# Designing a minibinder against a Georgenia PH domain

A tryptophan next to the N terminus is the most distinctive residue of this site, which also offers leucines, arginines and exposed backbone around its glycines. The target is a PH (pleckstrin homology) domain-containing protein from Georgenia, and the binder is a 72-residue miniprotein with three helices. All structures and binding outcomes here are computer predictions, not measurements.

Target sequence: MWGMTTAHVTADTLQVRFTRREKIAGLVRDIDLPLAAIRDAQVVPDGLAATHGLRAPGLGLPGYRKIGTWRRPGHRTVVSVSRGRPAVQIAADHPRLDGLLLDVSDPEQLVAAIHGR

Starting binder: QEREEFRKIIREAARIIYEAYRLSEDYRELLNMYMLQLQMLEEDNDYEGAKELLEHLKKVKEAIEKEKEEAQ

This is the structural model for those sequences.
Amino acid sequence: MWGMTTAHVTADTLQVRFTRREKIAGLVRDIDLPLAAIRDAQVVPDGLAATHGLRAPGLGLPGYRKIGTWRRPGHRTVVSVSRGRPAVQIAADHPRLDGLLLDVSDPEQLVAAIHGR
Amino acid sequence: QEREEFRKIIREAARIIYEAYRLSEDYRELLNMYMLQLQMLEEDNDYEGAKELLEHLKKVKEAIEKEKEEAQ
């Protein structure tokens, strides 16, 4: 329906690209995150469940879909996840971004690419 | 007084969703999802969530307006 978030590892950067509808829904922008800023990356089996305890402006339908920037004091996570889908959970040490939680087409491949760098 | 302000926020958020419906057919499904989200926030008496959604919806409507302007 809305297409999917894409994420690619280049030489030293994780490039996250959102679809037009995702950008409107969550008011999110494409992200270039240096690999050096990534502390951890893993696949979580239920992306929506991984958002537990996070509050955000954005689209946030419990049990269905969340898109936006989820915050608590001193912590920002950009989220795009859907019911019944796994997600890649990324922890970051970056001044403006503490995490990503992304529903992508091949989450295991993305995690392997991040760790191979 | 907080209850009165909460009702004002809910009504204003709904109005913005309705105005966005009239701007573009491309986002009807998204706008339906926002209406559901607003309804859930109202049912839960989530004042802070409703305030946050209202501000977000203002920006969503502006983004849709900008997209239509650029398409002309």

Edits always refer to the binder. Each design is built from, and compared with, the best one so far, called the parent sequence.

## Helix 2 and the patch around target Ala25 and Leu59

The first design makes the edit Y34F in helix 2, and the modelled interface improves greatly. Binder Tyr34 hydrogen-bonds to the backbone of target Ala25 and rests against target Leu59. Phenylalanine gives up the bond but lies against both residues. A partly buried hydroxyl has to repay the cost of shedding water, and this one perhaps does not. Y34F is carried forward.

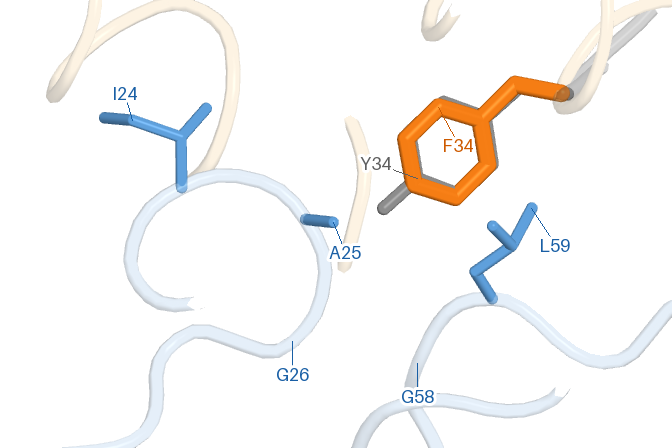
Y34F beside target Ala25, Gly58 and Leu59, with the old side chain in gray, the new one in orange and target residues in blue. Each close-up shows one of several predicted models, with close polar atoms joined by dashes; a bond that most other predictions lack is treated as absent in the text.

With L30F, Q37K and K59W, the design is expected to be a much weaker binder. In the parent sequence, Leu30 sits among target Trp2, Ile24 and Ala25, binder Gln37 hydrogen-bonds to the backbone of target Gly58 and Gly60, and binder Lys59 in helix 3 leans on target Leu27. The variant cannot be placed reliably, so its contacts are unknown. Crowding by the rings, or a lysine too near target Arg55, could be responsible. The edits are dropped.

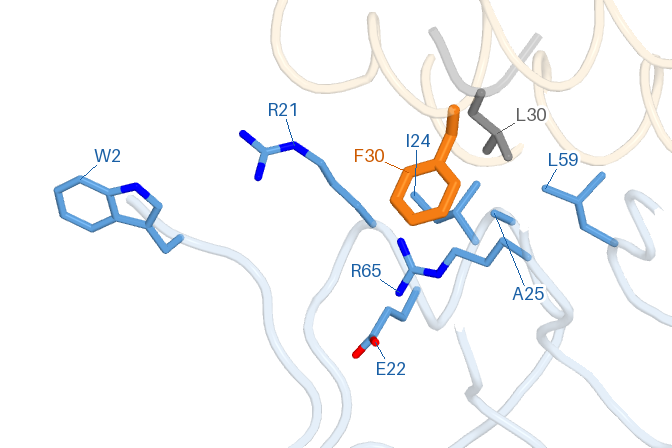
L30F with target Trp2, Arg21, Ile24 and Ala25.

Next come Y27V, M33L and M40F, and the modelled interface deteriorates. Binder Tyr27, in the loop before helix 2, hydrogen-bonds to target Arg20 and covers target Arg21 and Ile24, whereas valine hardly reaches this surface. In helix 2, Leu33 keeps the methionine's contacts with target Leu59, Leu61 and Tyr64 but loses target Trp2. Binder position 40 switches from target Pro62 to Leu61. The shorter side chains at 27 and 33 are plausible causes, though neither is isolated, and the parent sequence stays.

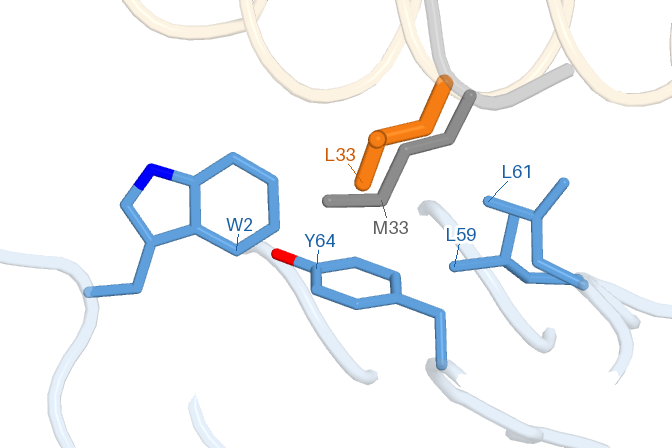
M33L among target Trp2, Leu59, Leu61 and Tyr64.

## Helix 3 along target Ile24 and Leu27

A63Y alone gives a design that is expected to be a weaker binder. Binder Ala63 only grazes target Ile24 and Leu27. Tyrosine makes real contact with both, but the neighboring binder Ile64 loses its hold on target Ile24. The ring seems to displace existing packing, so an apparent gap is not always worth filling. Alanine stays.

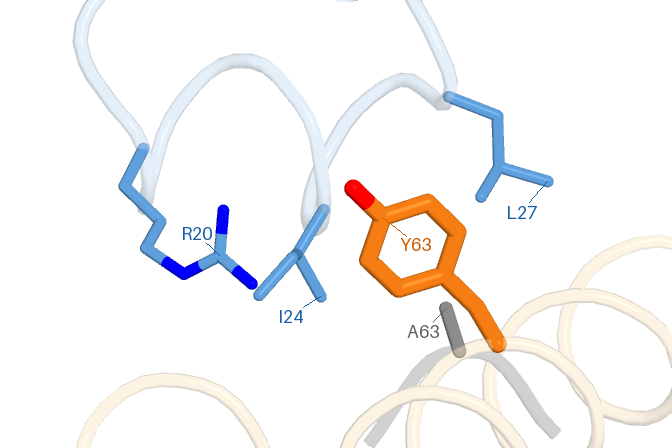
A63Y near target Arg20, Ile24 and Leu27.

Under D26E, E48G and V60I, the modelled interface deteriorates. In the binder's loop, Glu26 preserves the aspartate's salt bridge to target Arg20 and backbone hydrogen bond to target Arg21. Binder Ile60 adds target Ile24 to the valine's contact with target Leu27. Binder Gly48 loses a marginal contact with target Arg55, and the salt bridge from binder Glu52 to that arginine also disappears. Glycine may loosen helix 3 enough to outweigh the added packing. None of these edits is kept.

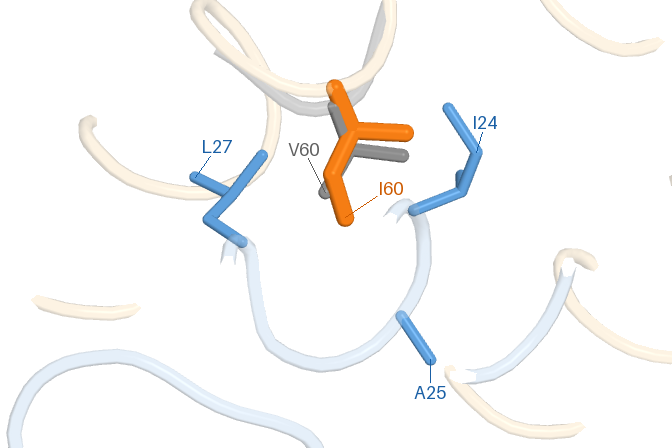
V60I facing target Ile24, Ala25 and Leu27.

Combining L36N, E52Q and V60S is expected to make a far weaker binder. Binder Asn36 largely loses the leucine's contact with target Leu61, and the neutral Gln52 cannot form a salt bridge with target Arg55. Binder Ser60 exchanges packing against target Leu27 for a hydrogen bond to the backbone of target Ile24. That bond is probably poor compensation for lost hydrophobic contact and charge pairing, and the design is set aside.

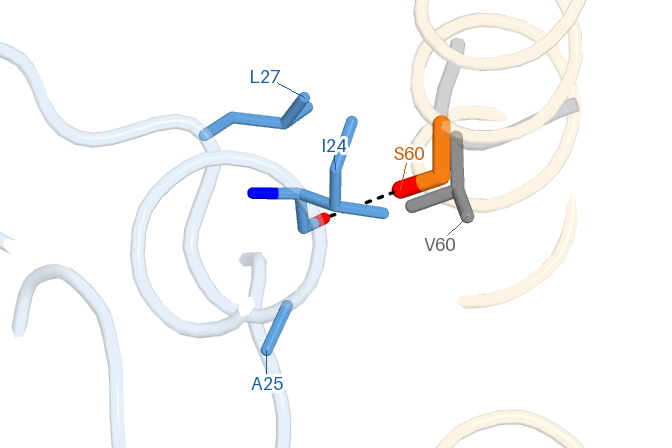
V60S facing target Ile24, Ala25 and Leu27.

## The central patch and the strand from target Arg55 to Leu61

F34L is made on its own, and the modelled interface deteriorates sharply. Leucine still meets target Leu59 but no longer reaches target Ala25, and a new contact between binder Glu29 and target Trp2 does not make up for it. Taken with Y34F, this suggests that the position suits a side chain with the reach of a ring and no polar tip. Phe34 remains in the binder.

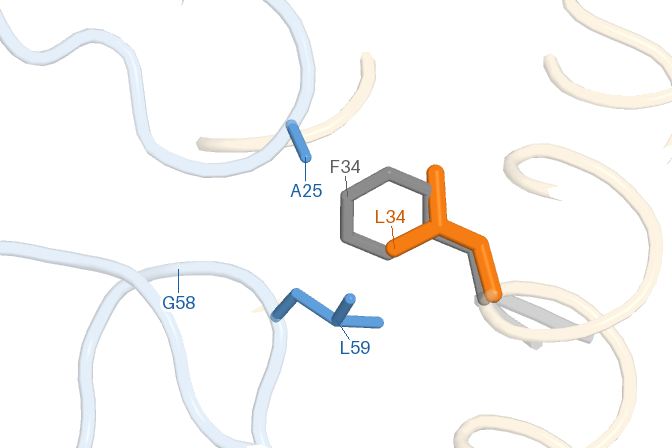
F34L beside target Ala25, Gly58 and Leu59.

L30V, L36M and Q37E, all in helix 2, yield a design that is expected to be a stronger binder. Binder Val30 keeps target Trp2 and Ala25 while trading target Ile24 for Arg21. Binder Met36 touches target Tyr64 as well as Leu61. Binder Glu37 loses the hydrogen bond to target Gly58, keeps the one to the backbone of target Gly60, and gains a salt bridge with target Arg55 and packing against target Leu61.

The surroundings shift too. Binder Asp46 and Glu52 give up their salt bridges to target Arg55, which now hydrogen-bonds to the backbone of binder Gly49. Binder Glu52 settles against target Ala56, and binder Met33 reaches target Arg65. An acid that engages both the arginine and the strand backbone is an attractive explanation, but the gain belongs to the group. All three edits enter the parent sequence.

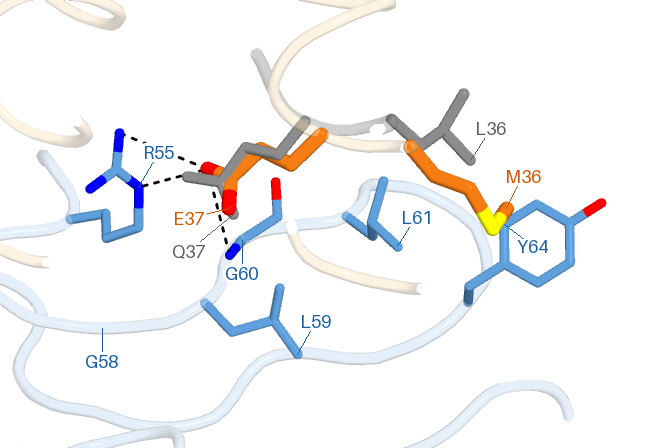
Q37E and L36M with target Arg55, Gly60, Leu61 and Tyr64.

After I16V, E52Q and A63Y, the modelled interface deteriorates markedly. Binder position 16, in helix 1, has no lasting target contact with either side chain. Binder Gln52 leaves target Ala56 and only brushes target Arg55. Binder Tyr63 meets target Ile24 while binder Ile64 again loses it, and binder Asp26 loses its packing against target Arg20. The pattern resembles A63Y alone, though the other edits may add to the damage. The parent sequence is unchanged.

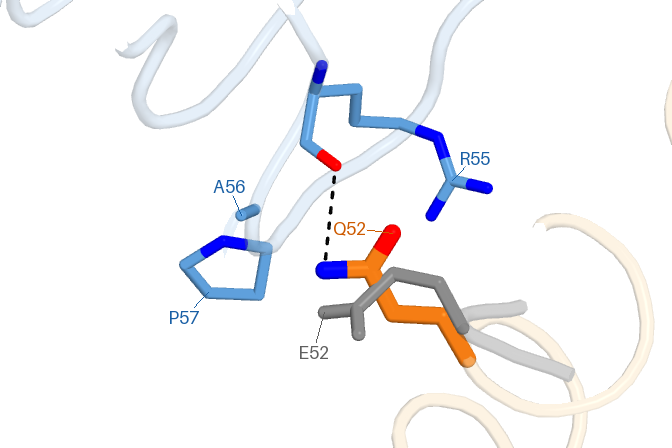
E52Q near target Arg55, Ala56 and Pro57.

## The start of helix 2 and target Trp2

The design carrying R15Q, R22H and E29A is expected to be a weaker binder. Binder Glu29 hydrogen-bonds to the backbone of target Met1 and lies against target Trp2, while alanine loses the bond and scarcely meets the ring. That is the visible loss. The helix 1 positions, 15 and 22, make no stable target contact before or after, but could matter through charge or folding. The edits are discarded.

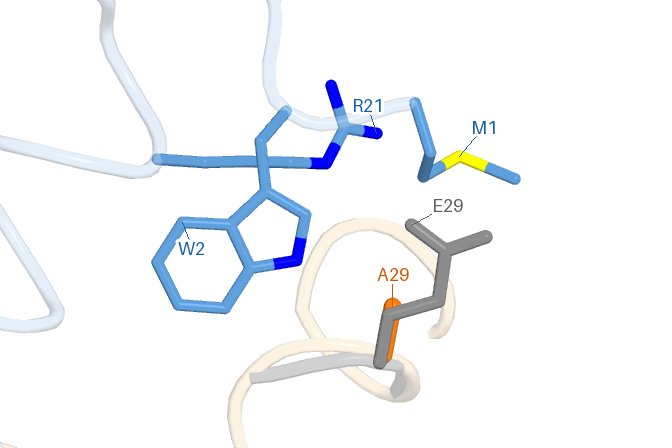
E29A beside target Met1, Trp2 and Arg21.

With E29V, F34L and E52P, the modelled interface deteriorates. Binder Val29 contacts target Trp2 and Arg21 but loses the bond to target Met1, and binder Leu34 again misses target Ala25. Binder Pro52 leaves target Ala56 and may distort helix 3, which would fit the loss of the bond between binder Gly49 and target Arg55. The drop is smaller than for F34L alone in the earlier parent sequence, and the contacts do not clearly say why. Nothing is carried forward.

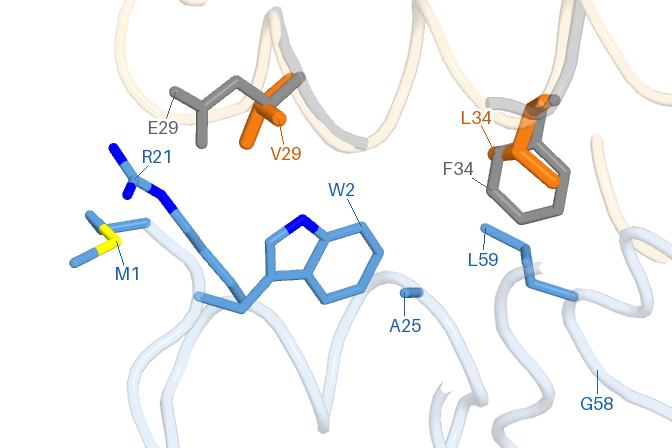
E29V and F34L with target Met1, Trp2, Ala25 and Leu59.

E29L, M33N and F34K together are expected to give a much weaker binder. No dependable bound arrangement emerges, so only the old contacts can guide us. Leucine cannot reproduce the side-chain bond from binder Glu29 to target Met1. Binder Met33 spans target Trp2, Leu59, Leu61 and Arg65, and binder Phe34 covers target Ala25 and Leu59. Putting an amide and a charge into this largely nonpolar center is probably costly. The parent sequence stands.

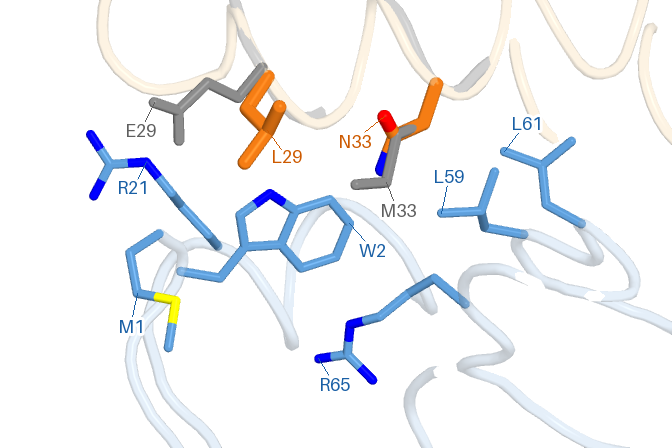
M33N and E29L, laid onto the earlier design's pose, with target Met1, Trp2, Leu59 and Leu61.

## The edges near target Pro62 and Arg20

The edits E37I, M40W and L53Y make the modelled interface deteriorate severely. Isoleucine can replace neither the salt bridge from binder Glu37 to target Arg55 nor its bond to target Gly60. Large rings also replace binder Met40, against target Pro62, and binder Leu53, which skims target Arg55 and Gly58 from helix 3. Lost polar contacts and crowding are both possible, but the variant has no trustworthy placement to check. It is dropped.

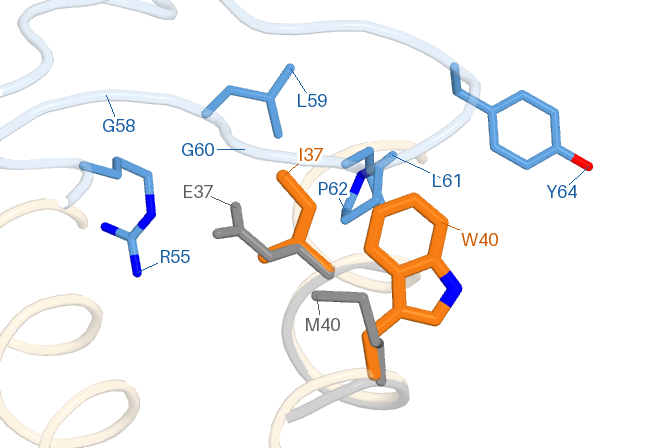
E37I and M40W, laid onto the earlier design's pose, with target Arg55, Gly60 and Pro62.

Y27L, a single edit in the loop, is expected to produce a weaker binder. Leucine stays against target Arg20 but loses the tyrosine's hydrogen bond to it, along with the contacts to target Arg21 and Ile24. Binder Asp26 also stops packing against target Arg20. As with valine earlier, an aliphatic side chain seems unable to match tyrosine's reach and hydroxyl, so tyrosine is retained.

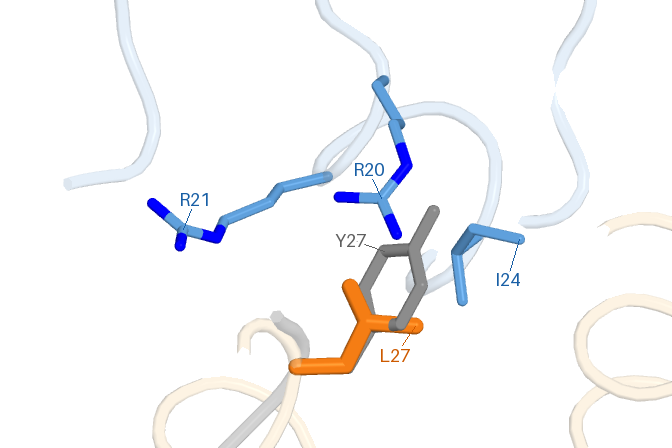
Y27L beside target Arg20, Arg21 and Ile24.

When E29D, L41M and V60P are combined, the modelled interface deteriorates greatly. The binder's position becomes too uncertain to read new contacts. Aspartate shortens the side chain that reaches target Met1 and Trp2, while binder Leu41 in helix 2 has only a glancing contact with target Arg55 to lose. Proline is a likely suspect, since it could kink helix 3 where binder Val60 meets target Leu27. These edits are not kept.

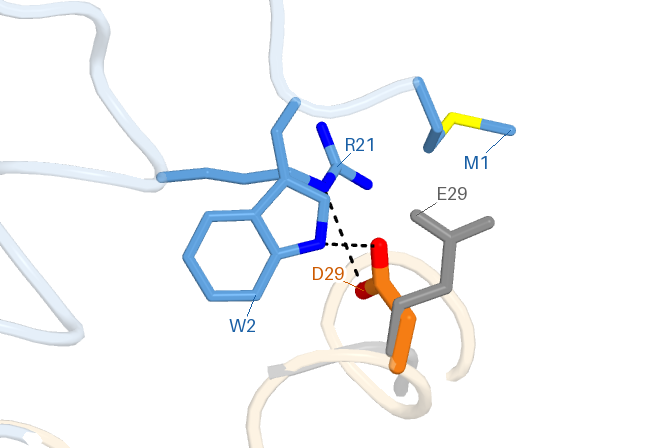
E29D, laid onto the earlier design's pose, near target Met1, Trp2 and Arg21.

With M40F, E43R and K61Y, the modelled interface improves. Binder Phe40 rests on target Pro62 as the methionine does, and aromatic rings often pair well with proline. Binder positions 43 in helix 2 and 61 in helix 3 have no persistent target contact before or after, so any effect of theirs is presumably indirect. The contacts do not settle the cause, and M40F also appears in an earlier losing design, where it meets target Leu61 instead. All three edits are kept.

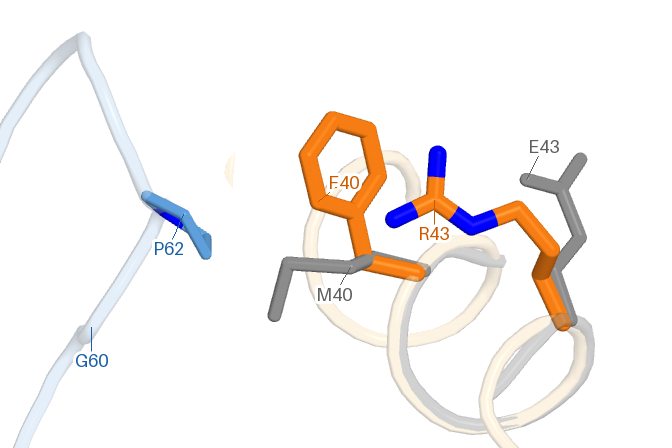
M40F and E43R with target Gly60 and Pro62.

## The whole interface

This last design is the best overall and is expected to be a much stronger binder than the start, with a confidently predicted interface. It carries L30V, Y34F, L36M, Q37E, M40F, E43R and K61Y.

Final binder: QEREEFRKIIREAARIIYEAYRLSEDYREVLNMFMMELQFLERDNDYEGAKELLEHLKKVYEAIEKEKEEAQ

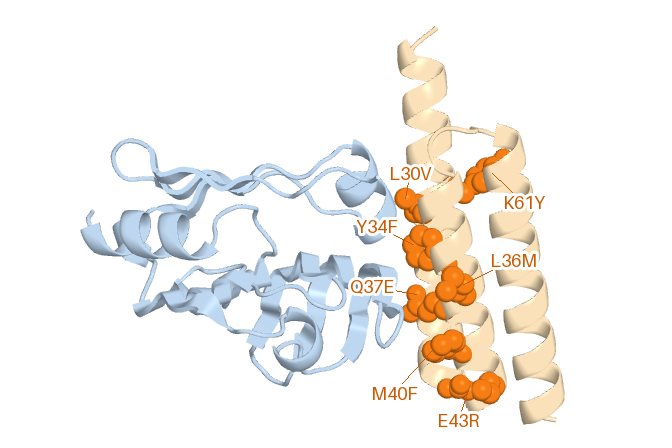
The final complex, with the target in pale blue, the binder in pale orange and side chains that differ from the start as orange spheres.

The predictions favor a nonpolar face on helix 2 across target Trp2, Ala25, Leu59 and Leu61. Single edits give the clearest support to binder Phe34, over both tyrosine and leucine, and to binder Tyr27 beside target Arg20. Grouped edits suggest, less firmly, binder Val30, Met33, Met36 and Phe40 for packing, Glu29 beside target Trp2, and Glu37 for target Arg55 and the strand backbone.

Around that center, the favored model pairs binder Asp26 and Glu67 with target Arg20, bonds binder His56 to the target backbone, and sets binder Val60 and Ile64 against target Leu27 and Ile24. Of these, positions 56, 64 and 67 are never varied. The predictions argue against tyrosine at binder position 63 and, on grouped evidence, against polar replacements at 33, 34, 36 and 60, lysine or isoleucine at 37, and new glycines or prolines in helix 3.